Side-chain edits in a minibinder against RNA polymerase subunit sigma-70

The target is RNA polymerase subunit sigma-70 from an unclassified Rathayibacter.

Target sequence: MSPPQSAREASFSELYEREYVSVVRFLRRRTDPERAADLAHEAFLIAWRRHDTAPSEDEAARAWLFTIARNCLLNDLRSQQRTTALTIRVAATTDAAARSPEDAIATRLDLYQAWQQLKPQHQEAIALTAWEGLDSPSAAGVLGITAVAFRLRLHRARTALRALLDPPSHQHHADSPALEAL

Starting binder sequence: MPLPPDRRHRFLAARLPDGSFAYVHVQFDERGRVEYAVIFYKAGTIRKFPASEVTYDPRRNAYIVDGIVFRIR

The two are predicted to dock like this:
């Protein structure tokens, strides 16, 4: 038997208030701000329709919402007759321990350019763990793959990023804290 | 002073005369002014409204959008 309508409505309001910012930030990394807001509202409309199937635990509910939001974004990209490959923006982190302003700027530009060369699936694996904070089973769920497959993809993504930051013919920078955080 | 990120929106519910529910997301700009509103209808539809179609009624402490009264508390 379904819960009373008023209890269902209160539960949806709690989910919305708790997760709206997380869903908007997830989408803002993947598309422009106005489109991200529109897609976030669309994702919550779908979540409202499916609320009886929402996971009860907060972390699982957030991953479930990211799955819905990701599907909204992919459908939106397809409807615009664009490639469905997702690109994810890097939010540049400030290196507070940089020895000089020039070193901090160069490190940030190196990471940005290496990131732009990553395959979309590698970007996505790193983003889901490093920025959305999902564990591997949850991130795998968002992508519709197994946890074992996700861990392998994440390993390959980190290896590829590290190689782009330290190519064999390039002068090696000291170990980068930003790379370890990804 | 700009509003903190978590205060740049409100999410409110209203019970309609026919017994159904609607929800509104009211978006504010960094100065606290209404930027737009989005209504979620029980029928599974969504509509966006510009700031010019969003009214704040201080007597009821409510936003009025699409003729629906969304009370704050």
């Amino acid at each position: 038997m379904s819960p009373p309508q008023s209890a269902r409505e209160a539960s949806f309001s709690e989910l919305y208030e708790r997760e709206y910012v997380s869903v908007v930030r997830f989408l803002r990394r993947r598309t422009d701000p106005e489109r991200a807001a529109d897609l976030a509202h669309e994702a919550f409309l779908i979540a409202w329709r499916r609320h009886d199937t929402a996971p009860s635990e907060d972390e699982a509910a957030r991953a479930w919402l990211f799955t819905i939001a990701r599907n909204c974004l992919l459908n939106d990209l397809r409807s615009q007759q664009r490639t469905t490959a997702l690109t994810i923006r890097v939010a540049a982190t400030t290196d507070a321990a940089a020895r000089s302003p020039e070193d901090a700027i160069a490190t940030r530009l190196d990471l940005y350019q290496a990131w732009q060369q990553l395959k979309p699936q590698h970007q996505e694996a790193i983003a889901l763990t490093a920025w959305e904070g999902l564990d591997s089973p949850s991130a795998a769920g968002v992508l519709g793959i197994t946890a074992v497959a996700f861990r392998l993809r994440l390993h390959r993504a980190r290896t590829a990023l590290r190689a782009l930051l330290d190519p064999p013919s390039h002068q090696h920078h000291a170990d980068s804290p930003a790379l370890e955080a990804l | 002073m700009p509003l903190p990120p978590d205060r740049r929106h409100r999410f409110l519910a209203a019970r309609l005369p026919d017994g159904s529910f609607a929800y509104v997301h009211v978006q504010f700009d960094e100065r606290g002014r209404v930027e737009y509103a989005v209504i979620f209808y029980k029928a599974g539809t969504i509509r966006k409204f510009p700031a010019s179609e969003v009214t704040y009624d201080p007597r009821r402490n409510a936003y009025i959008v699409d003729g629906i009264v969304f009370r704050i508390r």

All structures and binding outcomes here are computed predictions, not measurements.

Introduce p.Phe40Tyr into the binder and what you get is no real shift in predicted binding. Phe40, on strand 3, lies against the target's Tyr16, His41, Phe44 and Leu45. Tyrosine keeps these neighbors and hydrogen bonds to His41, while the binder's Tyr36 loses its packing there. The changes may cancel, and the starting design remains the parent sequence.

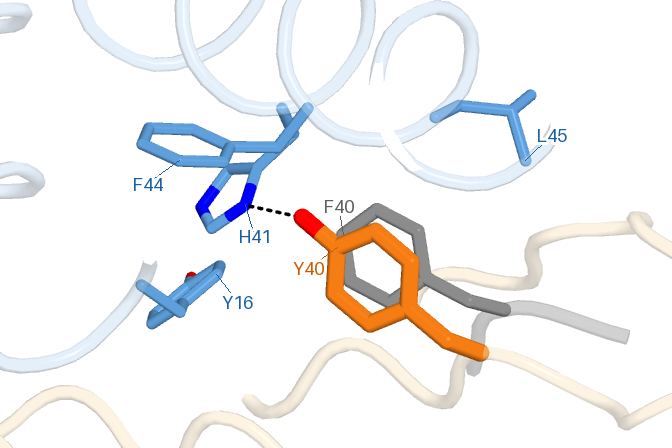
The p.Phe40Tyr site, with the old side chain in gray, the new one in orange, and target Tyr16, His41, Phe44 and Leu45 in blue. In every panel, a dashed line is a polar contact in that particular model; some don't hold up in repeat predictions, and the text doesn't count them.

Predicted binding to the target, given p.Ile46Val, drops. Ile46, on strand 4, rests on the target's His41 and Leu45. The mutant cannot be placed reliably on the target, so we can only infer that valine, one carbon smaller, lacks the necessary reach. Ile46 stays.

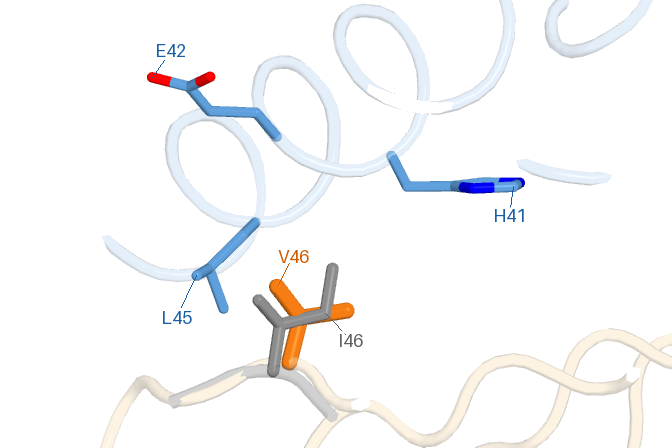
The p.Ile46Val edit beside target His41, Glu42 and Leu45.

The binder with p.Gly44Trp is expected to bind far more avidly than the parent sequence. Gly44, on strand 4, offers only a backbone hydrogen bond to the target's Arg49. Tryptophan trades that for packing against target Trp48 and Arg49, and elsewhere binder Asp6 gains a salt bridge to target Arg28. The broad indole ring probably covers surface that glycine leaves bare. This mutant becomes the parent sequence.

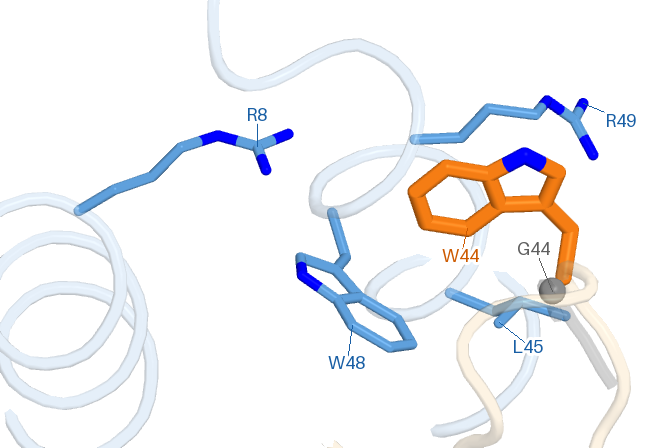
The p.Gly44Trp edit with target Arg8, Leu45, Trp48 and Arg49.

Should the binder carry p.Arg7Ile, its predicted affinity holds steady. Arg7 sits in a loop against the target's Val21, and isoleucine touches both Val21 and Val24. The added hydrophobic contact brings no evident benefit, and the edit is not kept.

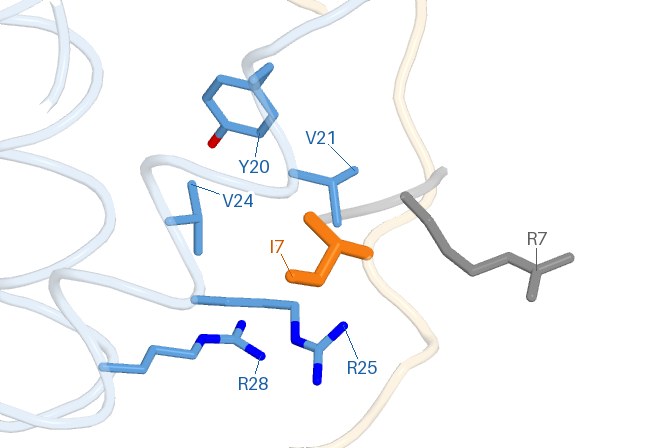
The p.Arg7Ile edit near target Tyr20, Val21, Val24, Arg25 and Arg28.

The computed verdict on p.His25Ile is greatly reduced binding. His25, on strand 2, hydrogen bonds to the target's Tyr16 and nestles among Tyr16, Tyr20 and His41. No dependable arrangement emerges for the mutant, plausibly because isoleucine supplies neither a flat ring nor a side-chain hydrogen bond. His25 is retained.

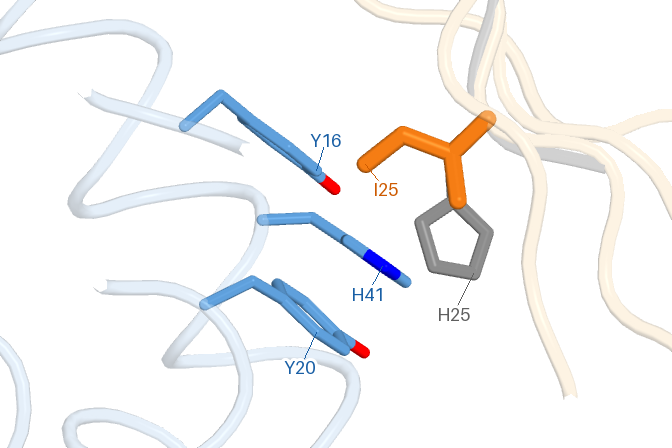
The p.His25Ile mutant laid onto the parent's pose, with target Tyr16, Tyr20 and His41.

With p.Pro4Ser introduced, the modelled affinity is about the same. Neither residue at this loop position makes lasting contact with the target. The salt bridge from binder Asp6 to target Arg28 disappears, which suggests that it contributes little. The parent sequence keeps Pro4.

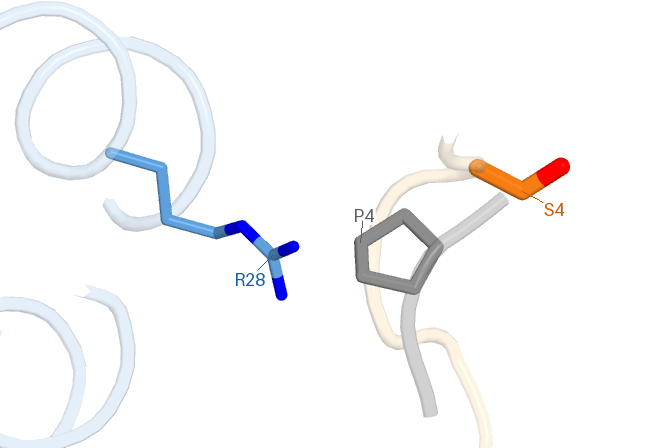
The p.Pro4Ser edit and target Arg28.

Introduce p.His9Lys and what you get is a steep decline in predicted binding. His9, on strand 1, leans on the target's Tyr20, whereas the mutant's position on the target is uncertain. A flexible, charged chain may be a poor substitute for a ring against this tyrosine. The edit is discarded.

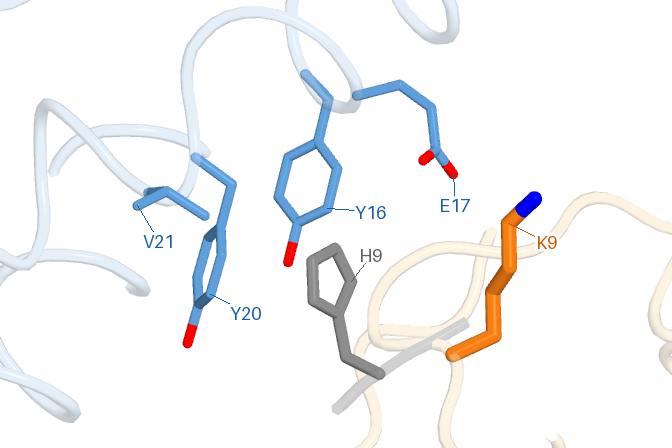
The p.His9Lys edit with target Tyr16, Glu17, Tyr20 and Val21.

Computed binding, given p.Tyr23Phe, rises. Tyr23, on strand 2, hydrogen bonds to the backbone of the target's Glu9 and contacts its Phe12 and Trp48. Phenylalanine gives up the bond and packs against all three, while binder Phe40 loses contact with Trp48. Perhaps the hydrogen bond does not repay the cost of removing water from the hydroxyl. The edit joins p.Gly44Trp in the parent sequence.

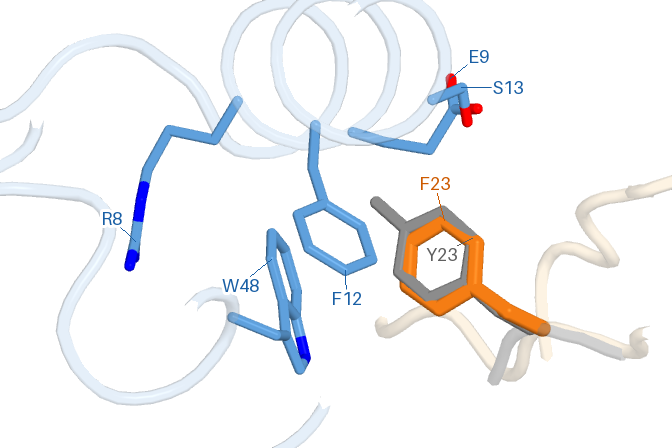
The p.Tyr23Phe edit among target Arg8, Glu9, Phe12, Ser13 and Trp48.

The binder with p.Ile46Arg is predicted to bind about as avidly as the parent sequence. Arginine preserves isoleucine's contacts with target His41 and Leu45 and adds Glu42, though binder Lys48 loses its salt bridge to target Asp38. The long hydrocarbon stem of arginine can apparently stand in for isoleucine. The edit is not carried forward.

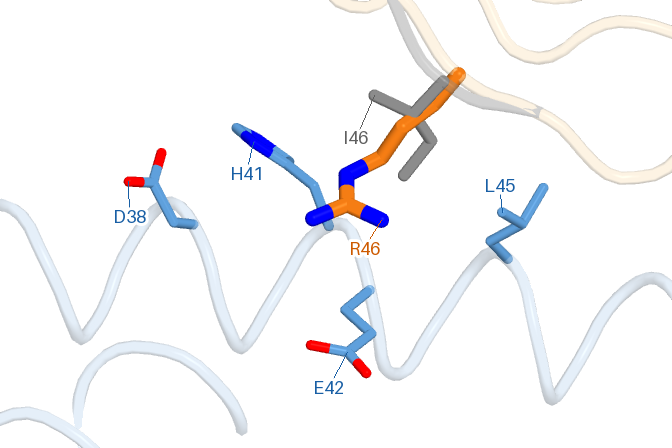
The p.Ile46Arg edit beside target Asp38, His41, Glu42 and Leu45.

Should the binder carry p.His9Glu, its affinity is expected to fall sharply. The ring that meets target Tyr20 is again removed, and again the complex cannot be modelled with confidence. Since both charges fare badly, loss of the ring is a likelier cause than the sign of the charge. The parent sequence stands.

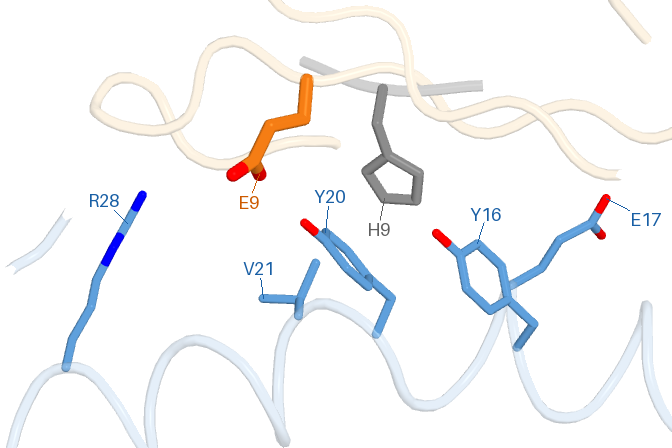
The p.His9Glu edit with target Tyr16, Glu17, Tyr20, Val21 and Arg28.

The verdict on p.Ile46Lys is essentially unchanged predicted binding. Like arginine, lysine maintains the packing against target His41 and Leu45 and extends to Glu42. Sufficient length seems to matter here, while a positive tip adds no clear advantage. Isoleucine remains.

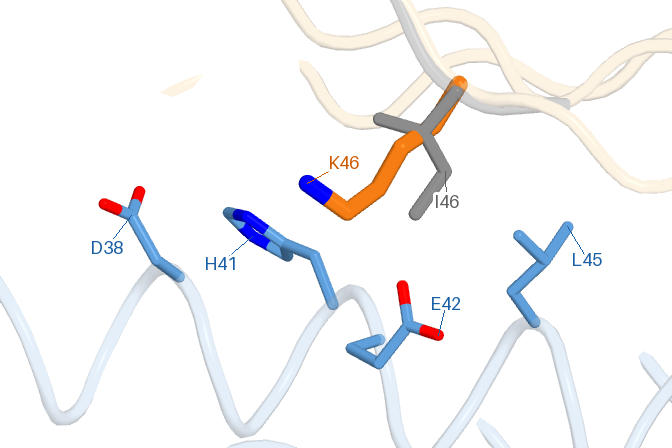
The p.Ile46Lys edit near target Asp38, His41, Glu42 and Leu45.

With p.Ile46Ser introduced, the computed affinity falls. Serine loses isoleucine's contact with target His41 and only grazes Leu45, and a new contact between binder Arg15 and target Gln5 does not make up the difference. As with valine, the side chain appears too short, and the mutant is set aside.

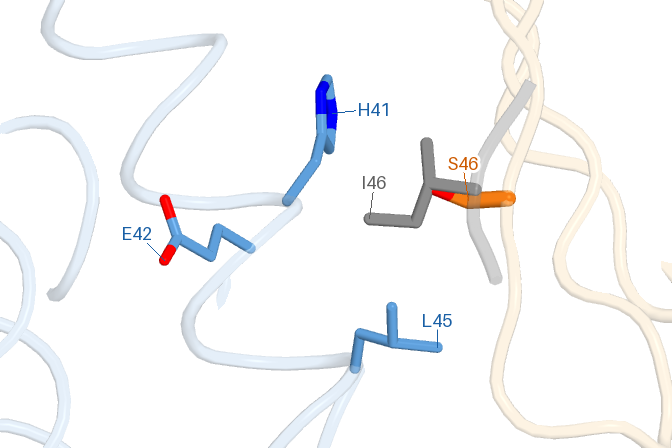
The p.Ile46Ser edit with target His41, Glu42 and Leu45.

Introduce p.His9Trp and what you get is an improvement in predicted binding. Where histidine meets only the target's Tyr20, tryptophan spreads across Tyr16, Glu17, Tyr20 and Val21. Binder Arg7 also gains a salt bridge to target Glu17. Taken with the lysine and glutamate mutants, this suggests a site that prefers an aromatic ring and rewards a larger one. The edit enters the parent sequence.

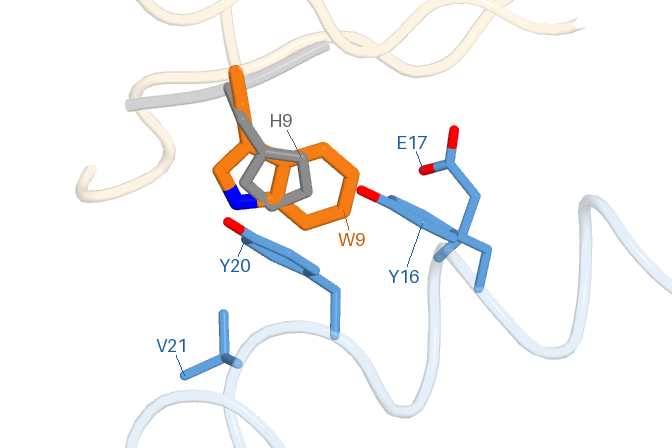
The p.His9Trp edit with target Tyr16, Glu17, Tyr20 and Val21.

Modelled binding, given p.Arg73Lys, stays level. The binder's C-terminal arginine has no persistent contact with the target, and lysine just brushes target Glu9. Elsewhere, binder Ala43 settles against target Trp48 and Arg49 while binder Trp44 loses contact with Trp48. These shifts yield no net gain, so Arg73 stays.

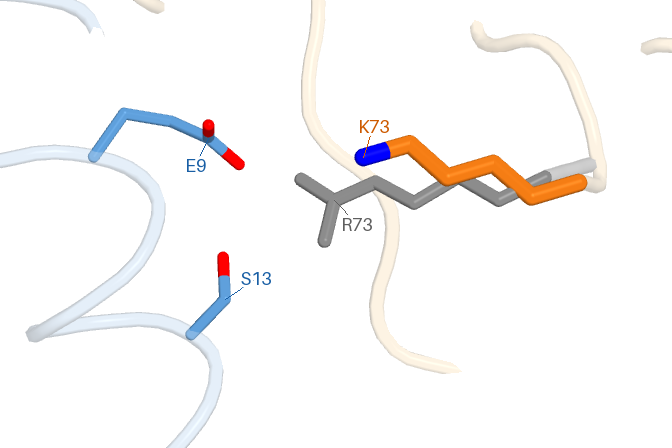
The p.Arg73Lys edit near target Glu9 and Ser13.

The binder with p.Tyr36Phe is expected to bind roughly as avidly as the parent sequence. Tyr36, on strand 3, only skims the target's Ala37 and His41, and phenylalanine makes no stable contact. The bridge from binder Lys48 to target Asp38 is lost, again without apparent cost. The edit is not adopted.

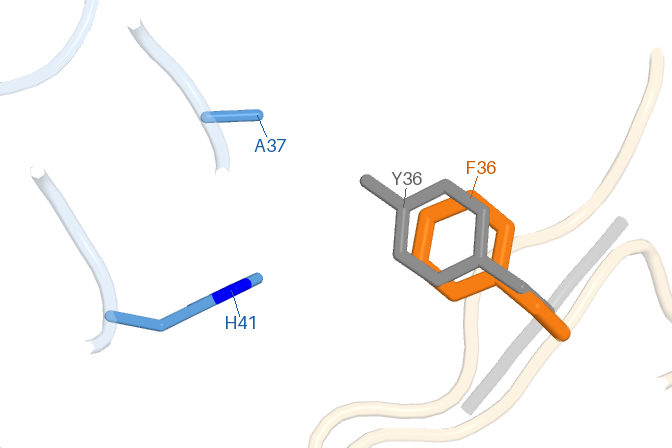
The p.Tyr36Phe edit beside target Ala37 and His41.

Should the binder carry p.Arg7Asp, its predicted affinity hardly moves. Arginine's salt bridge to target Glu17 gives way to a glancing contact with target Val21. Tolerance of both isoleucine and a reversed charge suggests that this loop position contributes little. Arg7 is kept.

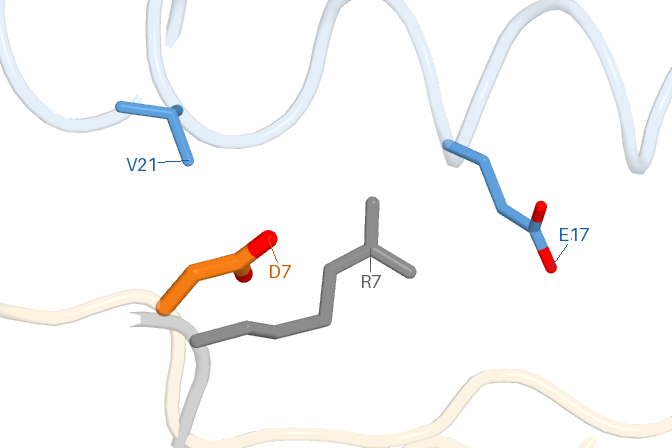
The p.Arg7Asp edit with target Glu17 and Val21.

The best design overall combines p.His9Trp, p.Tyr23Phe and p.Gly44Trp. Its interface is modelled with confidence, and its predicted binding is far better than that of the starting design.

Final binder sequence: MPLPPDRRWRFLAARLPDGSFAFVHVQFDERGRVEYAVIFYKAWTIRKFPASEVTYDPRRNAYIVDGIVFRIR

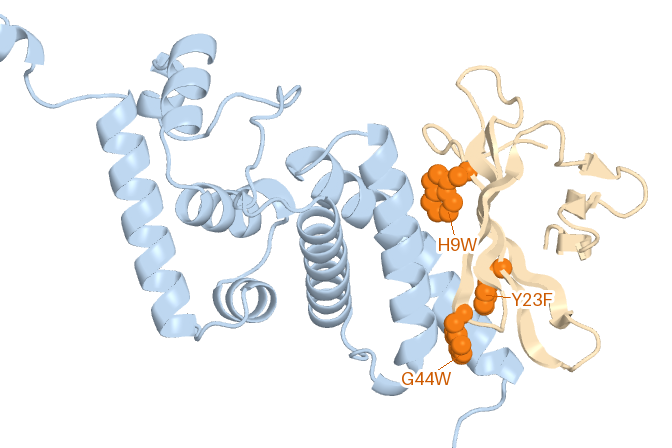
The whole final complex, with the target in pale blue, the binder in pale orange, and the side chains that differ from the start as orange spheres.

Against this target, the predictions favor strands that lay aromatic side chains on its helical surface. They prefer tryptophan at binder position 44, against target Trp48 and Arg49, and at position 9, across target Tyr16, Glu17, Tyr20 and Val21. At position 23, beside target Phe12 and Trp48, they prefer phenylalanine to tyrosine. They also favor keeping binder His25, with its hydrogen bond to target Tyr16, and giving position 46 enough reach to cover target His41 and Leu45, as isoleucine, lysine and arginine do. Position 40 accepts phenylalanine or tyrosine. The binder's Phe11 and Phe21 also line the interface, although no mutant tests them.

The predictions argue against lysine or glutamate at binder position 9, isoleucine at 25, and short side chains such as valine or serine at 46. They are largely indifferent to the edits tried at positions 4, 7, 36 and 73, and they appear to value close packing more than any single salt bridge.